# Substitutions in an antibody Fv directed at the PilZ domain of VCA0042

The starting design was an antibody Fv modelled against the PilZ domain of VCA0042, a cyclic di-GMP binding protein from Vibrio cholerae serotype O1. All structures and binding effects described here were computed rather than measured.

Target sequence: QLRKEPRFELNLAGKVLFDEHRGDCELRDLSRSGCRFITPPLGKTYQVGDLVALEIFSDLRGTKTFPPLTGKICNLQRSLHHARYGLEFNEEGRNNAKNL

Starting design: VH: QVQLVESGGGVVRPGRSLRLSCAASGFTVVLYRMNWVRQAPGKGLEWVAYIRAQSGSKYYRDSVKGRFTISRDDSKNTLYLQMNSLRTEDTAVYYCARSQYFSDETDSIQIGLDVWGLGTTVTVSS VL: DIVMTQSPLSLSVTPGEPASISCRSSQSLLDSNGYTYLDWYLQKPGHSPQLLIYLLSERFSGVPDRFSGSGSGTEYTLKISRVEAEDVGVYYCMQDFHSPYTFGQGTKLEIK

Predicted starting complex, target first:
């Protein structure tokens, strides 16, 4: 009934790029088709359908990033501590996710 | 690999129109500010226009306002320049170029024109 | 429009020697956060331009550390500590602080 891809839990810092804005995020899980990330509760908000890119830091100093994880916001949950988003990858995001 | 490839250049008479295309691969065009820059034969670089990421606000140099239209098709990952009422002074190699401009309250990053295409030649002569 | 003026317009350098290219803007390129929106580009013969320096002094990825940018007020300098044969081409400064973006006239660098 349910077909699920493997999902890997992560805690990696990065940036969300949208509409010429660059906001803080943390990648929380990853699969071949998508990911989840969180942002600060009072920061920039994104809507379902927004196309964004995640630049996730690949080093401890935060000076290098993996190739961007790109896709559309597919769900949103807010809490007092985080805004939590699901991201469904486009072709670029799927290709780049293979290399994480 | 990040790549930009222009097409649609040619030889036309003054007053005619051309549409330039710039196909992007390796990145998603709508996420970036996209530019056209031109270079007349034997001359320096001249910025023509850009279109903002997402919102798509468009900005032009004065000499092309009302004649040129920058646009993009997100489904084709392609940038366009519609050039109407062409003049001999529009003769140039036209490059598309990506720029990265991102800001927040505490930080702003403008990397400049970090990816350039190979150029397409437009010649306007009688 | 912000006018960008380069000097010299042509420069001939012995390999291994330093080179310095100046650029001046007709108005400030400094924003309220302390960033100066001044770039340097190199166009090698027969090629598209390539980014060298952005935000006054930041080297773009893959650019050798012999290239450096600096400036004060409306005066900016690109320095090459030791010129190599691959550095031949035309150098442009550009401001991307205000639309329309504007380039300097270019400085042609040649090897003696």
């Amino acid at each position: 009934q349910l077909r699920k891809e493997p999902r890997f839990e992560l805690n990696l810092a990065g940036k969300v790029l949208f509409d010429e804005h660059r906001g803080d995020c943390e990648l929380r899980d990853l699969s071949r088709s998508g990911c989840r990330f969180i942002t600060p509760p009072l920061g920039k908000t994104y809507q379902v359908g927004d196309l964004v890119a995640l630049e996730i830091f690949s080093d401890l100093r935060g000076t290098k990033t993996f190739p961007p994880l790109t896709g559309k916001i597919c769900n949103l949950q807010r809490s007092l501590h985080h805004a939590r988003y699901g991201l469904e990858f486009n072709e670029e995001g799927r290709n780049n996710a293979k290399n994480l | 690999q990040v790549q930009l490839v222009e097409s649609g250049g040619g030889v036309v008479r003054p007053g005619r129109s051309l549409r330039l295309s710039c196909a992007a691969s390796g990145f998603t065009v709508v996420l970036y500010r996209m530019n056209w820059v031109r270079q007349a034969p034997g001359k320096g670089l001249e910025w023509v226009a850009y279109i903002r990421a997402q919102s798509g606000s468009k900005y032009y140099r004065d000499s092309v306002k009302g004649r040129f239209t920058i646009s993009r098709d997100d489904s084709k990952n392609t940038l366009y320049l519609q050039m109407n009422s062409l003049r001999t002074e529009d003769t140039a190699v036209y490059y598309c170029a990506r720029s990265q401009y991102f800001s927040d309250e505490t930080d702003s990053i403008q990397i400049g024109l970090d990816v350039w295409g190979l150029g397409t030649t437009v010649t306007v002569s009688s | 429009d912000i006018v960008m003026t380069q000097s010299p317009l042509s420069l001939s350098v012995t390999p291994g020697e330093p080179a310095s290219i100046s650029c001046r803007s007709s108005q400030s390129l400094l924003d309220s956060n302390g960033y100066t929106y001044l770039d340097w580009y190199l166009q090698k013969p027969g090629h598209s331009p390539q980014l060298l320096i952005y935000l006054l002094s930041e080297r773009f990825s893959g650019v050798p550390d012999r290239f450096s940018g600096s400036g004060s007020g409306t005066e900016y300098t690109l320095k090459i500590s030791r010129v190599e044969a691959e550095d031949v081409g035309v150098y442009y400064c550009m401001q991307d602080f205000h639309s329309p973006y504007t380039f300097g006239q270019g400085t042609k660098l040649e090897i003696k």

Numbering is sequential along each chain and follows no antibody scheme. The Fv sat on the target through its heavy-chain loops. CDR-H1 lay across target strand residues L51, V52, A53 and T70 and reached N90 and E92. CDR-H2 met the acidic loop formed by target D19 and E20, while CDR-H3 ran alongside E20, H21 and R22. Each mutant was compared with the parent sequence, meaning the best design up to that point.

## Heavy-chain T to R at position 28 and D to T at position 104

Predicted binding went down against the parent sequence, which was kept. Heavy-chain T28 had hydrogen-bonded to target N90 and E92, whereas R28 merely packed against E92 despite their complementary charges. Heavy-chain T104 only grazed target H21, where D104 had packed, and heavy-chain L31 lost target L51, V52 and T70. A loosened CDR-H1 may explain the decline.

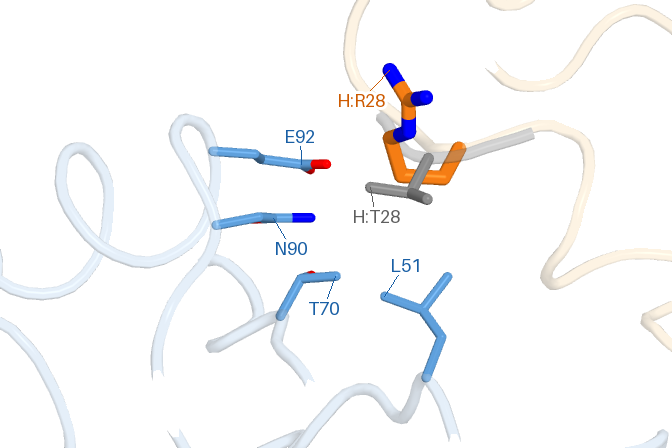
Heavy-chain T to R at position 28 beside target L51, T70, N90 and E92, with the old side chain gray, the new one orange and target residues blue. These views use one predicted model apiece and draw its polar contacts as dashes; the text counts only contacts that most of the models share.

## Heavy-chain I to L at position 109 and I to F at position 111

Relative to the parent sequence, modelled binding deteriorated sharply, and the mutant was discarded. It could not be placed reliably on the target. Neither CDR-H3 isoleucine had made steady target contact, so the contacts did not explain the loss.

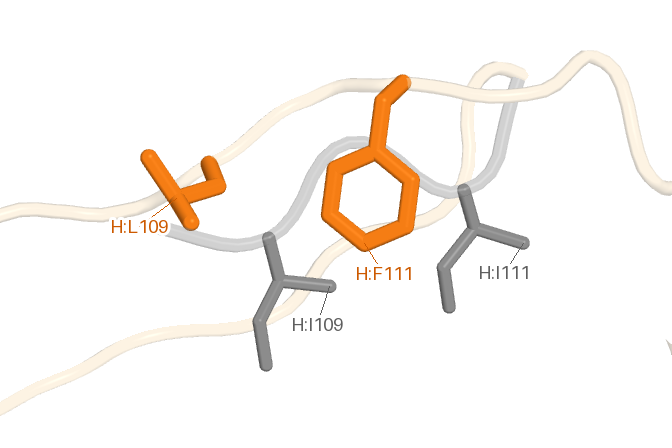
Heavy-chain I to L at position 109 and I to F at position 111, with the old binder laid onto the new pose and no target residue near enough to draw.

## Heavy-chain R to K at position 52 and F to Y at position 102

Predicted engagement of the target persisted essentially unchanged, and the parent sequence stood. Heavy-chain K52 packed against target E20 but lacked the arginine's salt bridges to D19 and E20 and its hydrogen bond to the D19 backbone. Heavy-chain Y102 preserved the packing against target L17, E20, H21 and R22. Gains elsewhere, including a salt bridge from heavy-chain D104 to target K15, may have compensated.

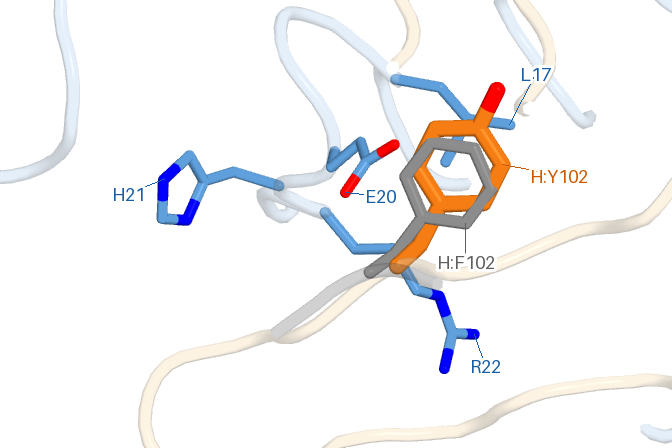
Heavy-chain F to Y at position 102 beside target L17, E20, H21 and R22.

## Heavy-chain L to Y at position 31 and D to Y at position 104

Computed affinity fell far below that of the parent sequence, which was retained, and no dependable pose emerged. Heavy-chain L31 had rested on target L51, V52, A53 and T70, and heavy-chain D104 on target H21. Tyrosine may have been too bulky at either site.

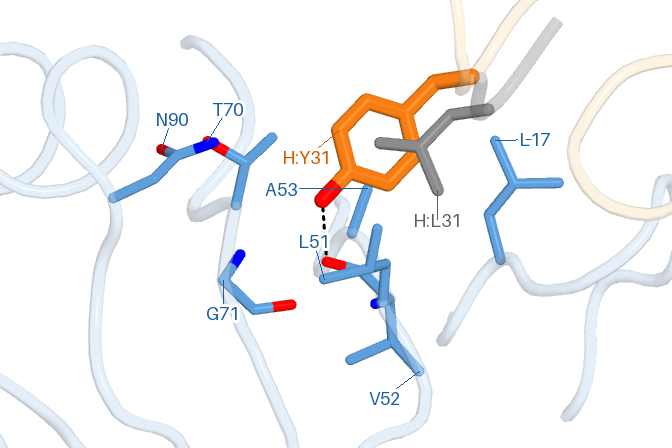
Heavy-chain L to Y at position 31 among target residues including L51, V52, A53 and T70.

## Heavy-chain T to G at position 28 and L to Q at position 31

In silico, this mutant looked like a severe downgrade and was dropped. Its placement was uncertain. Glycine removed the hydroxyl that had bonded to target N90 and E92, while glutamine brought a polar amide to the largely nonpolar patch around target L51. Either could have unseated CDR-H1.

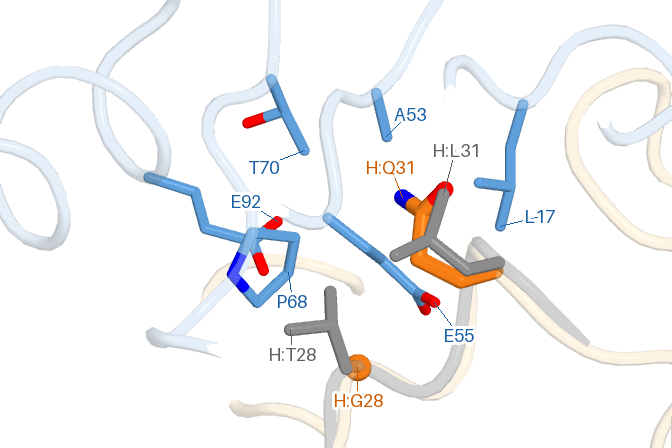
Heavy-chain T to G at position 28 and L to Q at position 31 near target L17, A53, E55, P68, T70 and E92, with the old binder laid onto the new pose.

## Heavy-chain V to P at position 30, Y to F at position 101, I to L at position 109 and I to F at position 111

With these substitutions, the Fv was expected to bind slightly better, and it became the parent sequence. Heavy-chain P30 and F101 packed against target L51 and E20 respectively, as their predecessors had, and heavy-chain S55 gained a hydrogen bond to target D19. Proline may have stiffened CDR-H1. Heavy-chain L109 and F111 made no lasting target contact, yet this previously damaging pair was now tolerated, suggesting that its effect depended on the surrounding loops.

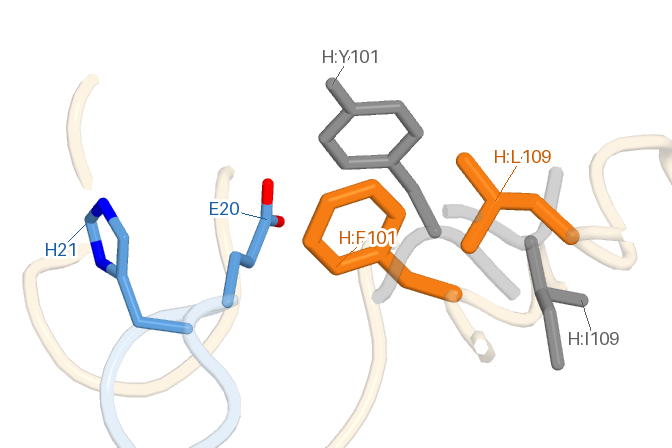
Heavy-chain Y to F at position 101 and I to L at position 109 with target E20 and H21, the old binder laid onto the new pose.

## Heavy-chain P to T at position 30, Q to K at position 54 and D to P at position 104, with light-chain Y to N at position 35

Predicted binding was far down, with no credible pose, and the parent sequence stayed. Heavy-chain Q54 had hydrogen-bonded to the backbone of target D19 and L51, a role that lysine, unable to accept hydrogen bonds, might fill poorly. Blame could not be assigned, however. Heavy-chain P30 had packed against target L51, heavy-chain D104 had brushed target R22, and light-chain Y35 had lacked steady contact.

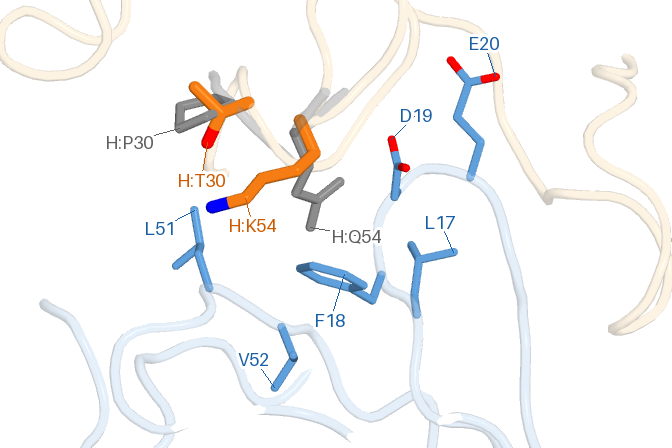
Heavy-chain Q to K at position 54 and P to T at position 30 beside target L17, F18, D19, E20, L51 and V52.

## Heavy-chain T to D at position 28, L to I at position 31 and Q to W at position 100, with light-chain F to L at position 97

Relative to the parent sequence, modelled binding improved, and all four substitutions were carried forward. Where heavy-chain Q100 had made no steady contact, W100 packed against target L17 and P68, nonpolar partners suited to an indole ring. Heavy-chain D28 kept a hydrogen bond to target N90 and met L51, but no longer bonded to E92, against which heavy-chain Y32 now packed. Heavy-chain I31 retained target L51 and T70 without V52, and light-chain position 97 remained outside the interface. The tryptophan was a plausible contributor, although no mutant isolated it.

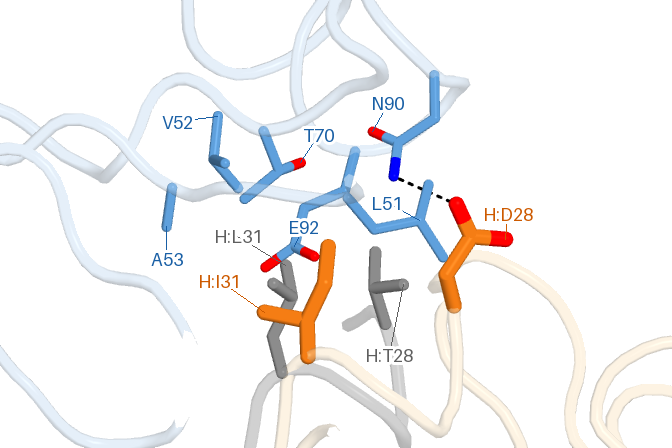
Heavy-chain L to I at position 31 and T to D at position 28 beside target L51, V52, A53, T70, N90 and E92.

## Heavy-chain Q to N at position 54, F to Y at position 102, D to T at position 104 and T to S at position 106

Predicted engagement waned, and the mutant was set aside. In the parent sequence, heavy-chain D104 now formed salt bridges with target K15 and R22, whereas neutral T104 only packed against R22. Heavy-chain N54 reproduced the glutamine's contacts, Y102 exchanged packing against target E20 for a hydrogen bond to E55, and position 106 stayed off the target. The lost charge pairing may have outweighed the new hydrogen bonding.

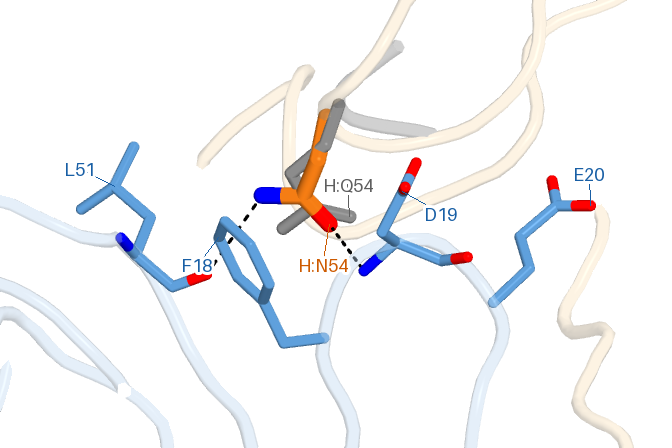
Heavy-chain Q to N at position 54 beside target F18, D19, E20 and L51.

## Heavy-chain R to K at position 52, Q to N at position 54, F to Y at position 102 and L to P at position 109

Computed affinity fell, leaving the parent sequence in place. Heavy-chain K52 kept the salt bridge to target E20 but lost the bond to the D19 backbone. Heavy-chain Y102 retained only target R22, giving up L17, E20 and E55, and heavy-chain A53 stopped packing against E20. Heavy-chain N54 again matched the glutamine, while P109, like the leucine, made no steady contact. The hold around the acidic loop appeared to have thinned.

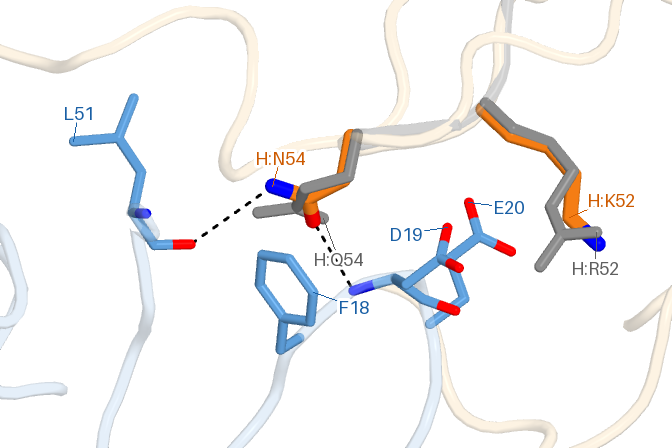
Heavy-chain Q to N at position 54 and R to K at position 52 beside target F18, D19, E20 and L51.

## Heavy-chain G to R at position 26, I to W at position 31, R to N at position 33 and F to R at position 101

Checked computationally, this mutant appeared much weaker and was not kept. No trustworthy pose was found. Asparagine removed the charge with which heavy-chain R33 had paired with target E20, and tryptophan may have crowded target L51 and T70. The new arginines replaced a glycine skimming target E91 and E92 and a phenylalanine packed against E20, but their positive charge did not rescue the mutant.

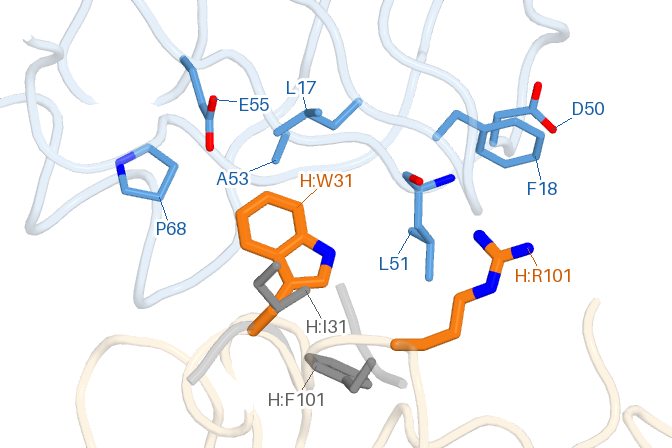
Heavy-chain I to W at position 31 and F to R at position 101 near target L17, F18, D50, L51, A53, E55 and P68, with the old binder laid onto the new pose.

## Heavy-chain A to K at position 53 and Q to V at position 54

With this pair, the Fv was expected to bind far worse, so the parent sequence was retained. The mutant had no reliable pose. Heavy-chain A53 had sat against target E20, bonding to it through the main chain, and may have had little room to grow. Valine lacked the amide with which heavy-chain Q54 had bonded to the backbone of target D19 and L51.

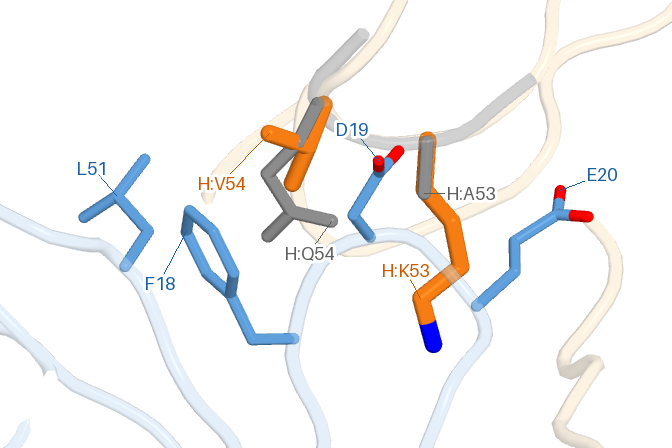
Heavy-chain A to K at position 53 and Q to V at position 54 beside target F18, D19, E20 and L51.

## Heavy-chain R to Y at position 98 and F to H at position 102

Predicted binding went steeply down, and neither substitution was adopted. Heavy-chain R98 had formed a salt bridge with target E92, whereas Y98 found no stable partner. Heavy-chain H102 offered a backbone hydrogen bond to target R22 in place of packing against L17, E20, R22 and E55, and heavy-chain Q54 lost its bond to target D19. New bonds from heavy-chain S108 to the target backbone apparently could not offset these losses.

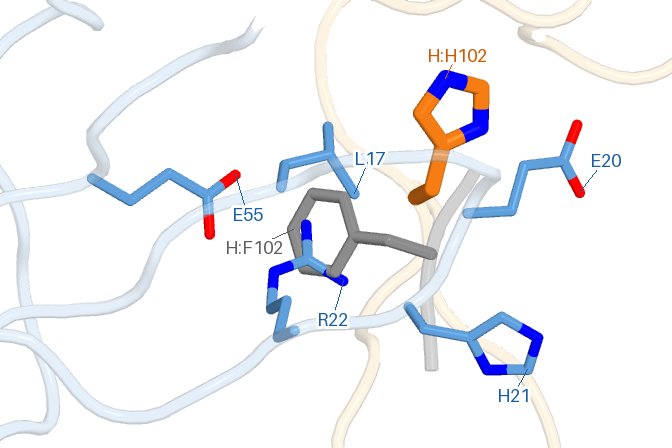
Heavy-chain F to H at position 102 beside target L17, E20, H21, R22 and E55.

## Heavy-chain F to A at position 102, with light-chain Y to N at position 35

Modelled binding improved, and this mutant became the parent sequence. Heavy-chain A102 still packed against target L17, E20 and R22, losing only E55, so the ring seemed dispensable. Heavy-chain G26 gained a main-chain hydrogen bond with target E92, while heavy-chain Y32 ceased packing there. The smaller side chain may have let the loops settle, although light-chain N35, which like the tyrosine made no steady contact, could have acted indirectly.

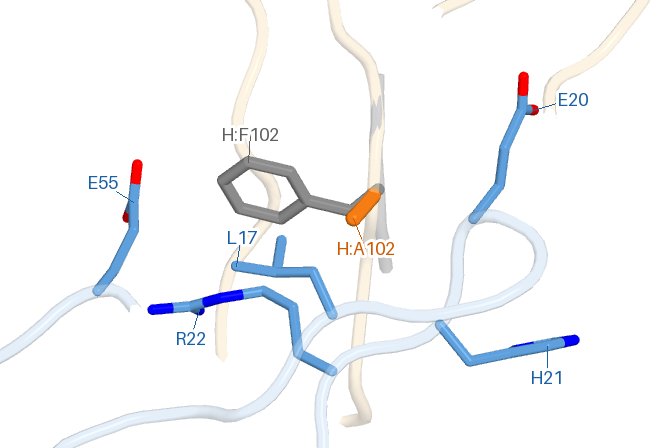
Heavy-chain F to A at position 102 beside target L17, E20, H21, R22 and E55.

## Heavy-chain Y to I at position 32, R to K at position 33, F to Y at position 101 and D to Y at position 107

Predicted engagement waned severely, and the mutant, which could not be confidently placed, was rejected. Isoleucine could not supply the hydrogen bond from heavy-chain Y32 to target E92, and lysine may have paired with target E20 less well than R33 had. Heavy-chain Y101 had been accommodated against E20 earlier, making it a less likely cause, while heavy-chain D107 had only lightly touched target R22.

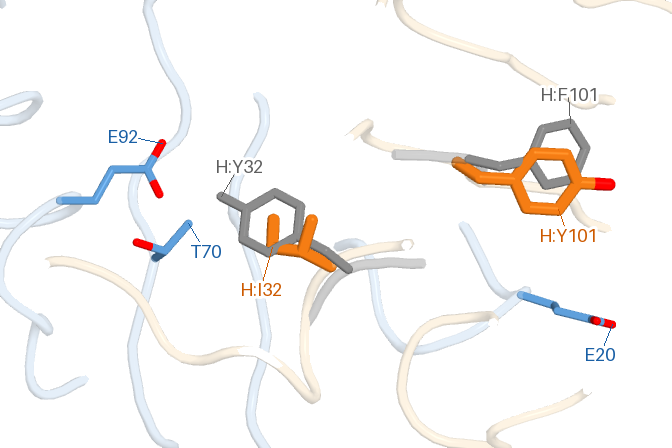
Heavy-chain F to Y at position 101 and Y to I at position 32 with target E20, T70 and E92.

## Heavy-chain I to W at position 31, A to K at position 53, Q to M at position 54 and A to K at position 102

Computed affinity fell greatly, and the parent sequence stood. No convincing pose remained. Large side chains had replaced heavy-chain I31, against target L51 and T70, and the alanines against target E20, so crowding was plausible. Methionine also removed the amide that had bonded to the backbone of target D19 and L51.

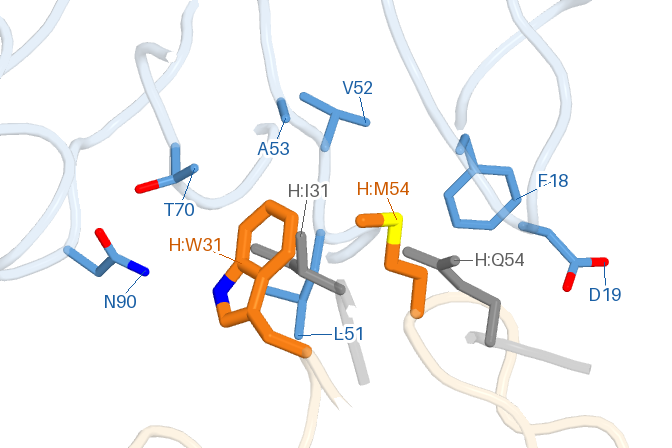
Heavy-chain I to W at position 31 and Q to M at position 54 among target residues including F18, D19, L51 and T70.

## The best design and what the target favored

The best design was the mutant that introduced heavy-chain A102 and light-chain N35. It also carried heavy-chain D28, P30, I31, W100, F101, L109 and F111 and light-chain L97. It was predicted to bind far better than the starting design, with moderate confidence in the modelled interface.

Final design: VH: QVQLVESGGGVVRPGRSLRLSCAASGFDVPIYRMNWVRQAPGKGLEWVAYIRAQSGSKYYRDSVKGRFTISRDDSKNTLYLQMNSLRTEDTAVYYCARSWFASDETDSLQFGLDVWGLGTTVTVSS VL: DIVMTQSPLSLSVTPGEPASISCRSSQSLLDSNGNTYLDWYLQKPGHSPQLLIYLLSERFSGVPDRFSGSGSGTEYTLKISRVEAEDVGVYYCMQDLHSPYTFGQGTKLEIK

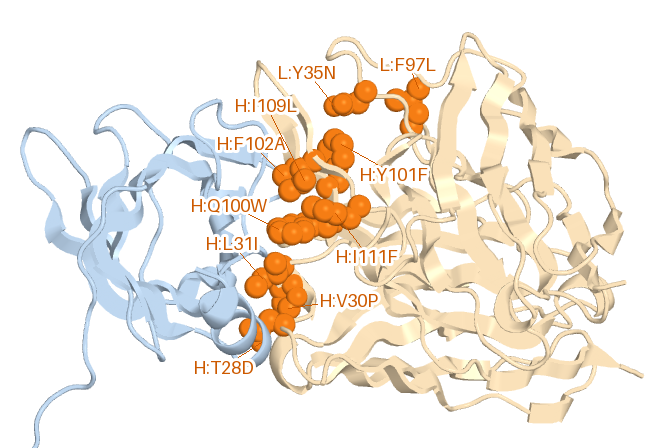
The final complex, with the target pale blue, the binder pale orange and side chains that differ from the start as orange spheres.

The predictions favored a heavy-chain interface built around the target's acidic loop. Heavy-chain R33 and R52 paired with target E20, small A53 and aromatic F101 packed against it, and the amide of Q54 and hydroxyl of S55 bonded to target D19. Heavy-chain S103 added backbone pairing with target E20 and R22. Charges were matched locally, with heavy-chain R98 facing target E92 and acidic D104 facing target K15 and R22, while heavy-chain D28 and Y32 hydrogen-bonded to target N90 and E92 respectively.

For the nonpolar surfaces, the favored heavy chain had a medium aliphatic residue at position 31 against target L51 and T70, a large aromatic at 100 against L17 and P68, and no more than alanine at 102. The predictions disfavored mutants with bulky or polar residues at heavy-chain position 31, lysine at 53, no amide at 54, or lost charge at 33, 98 or 104. Because every mutant combined substitutions, these preferences remained inferences about the individual positions.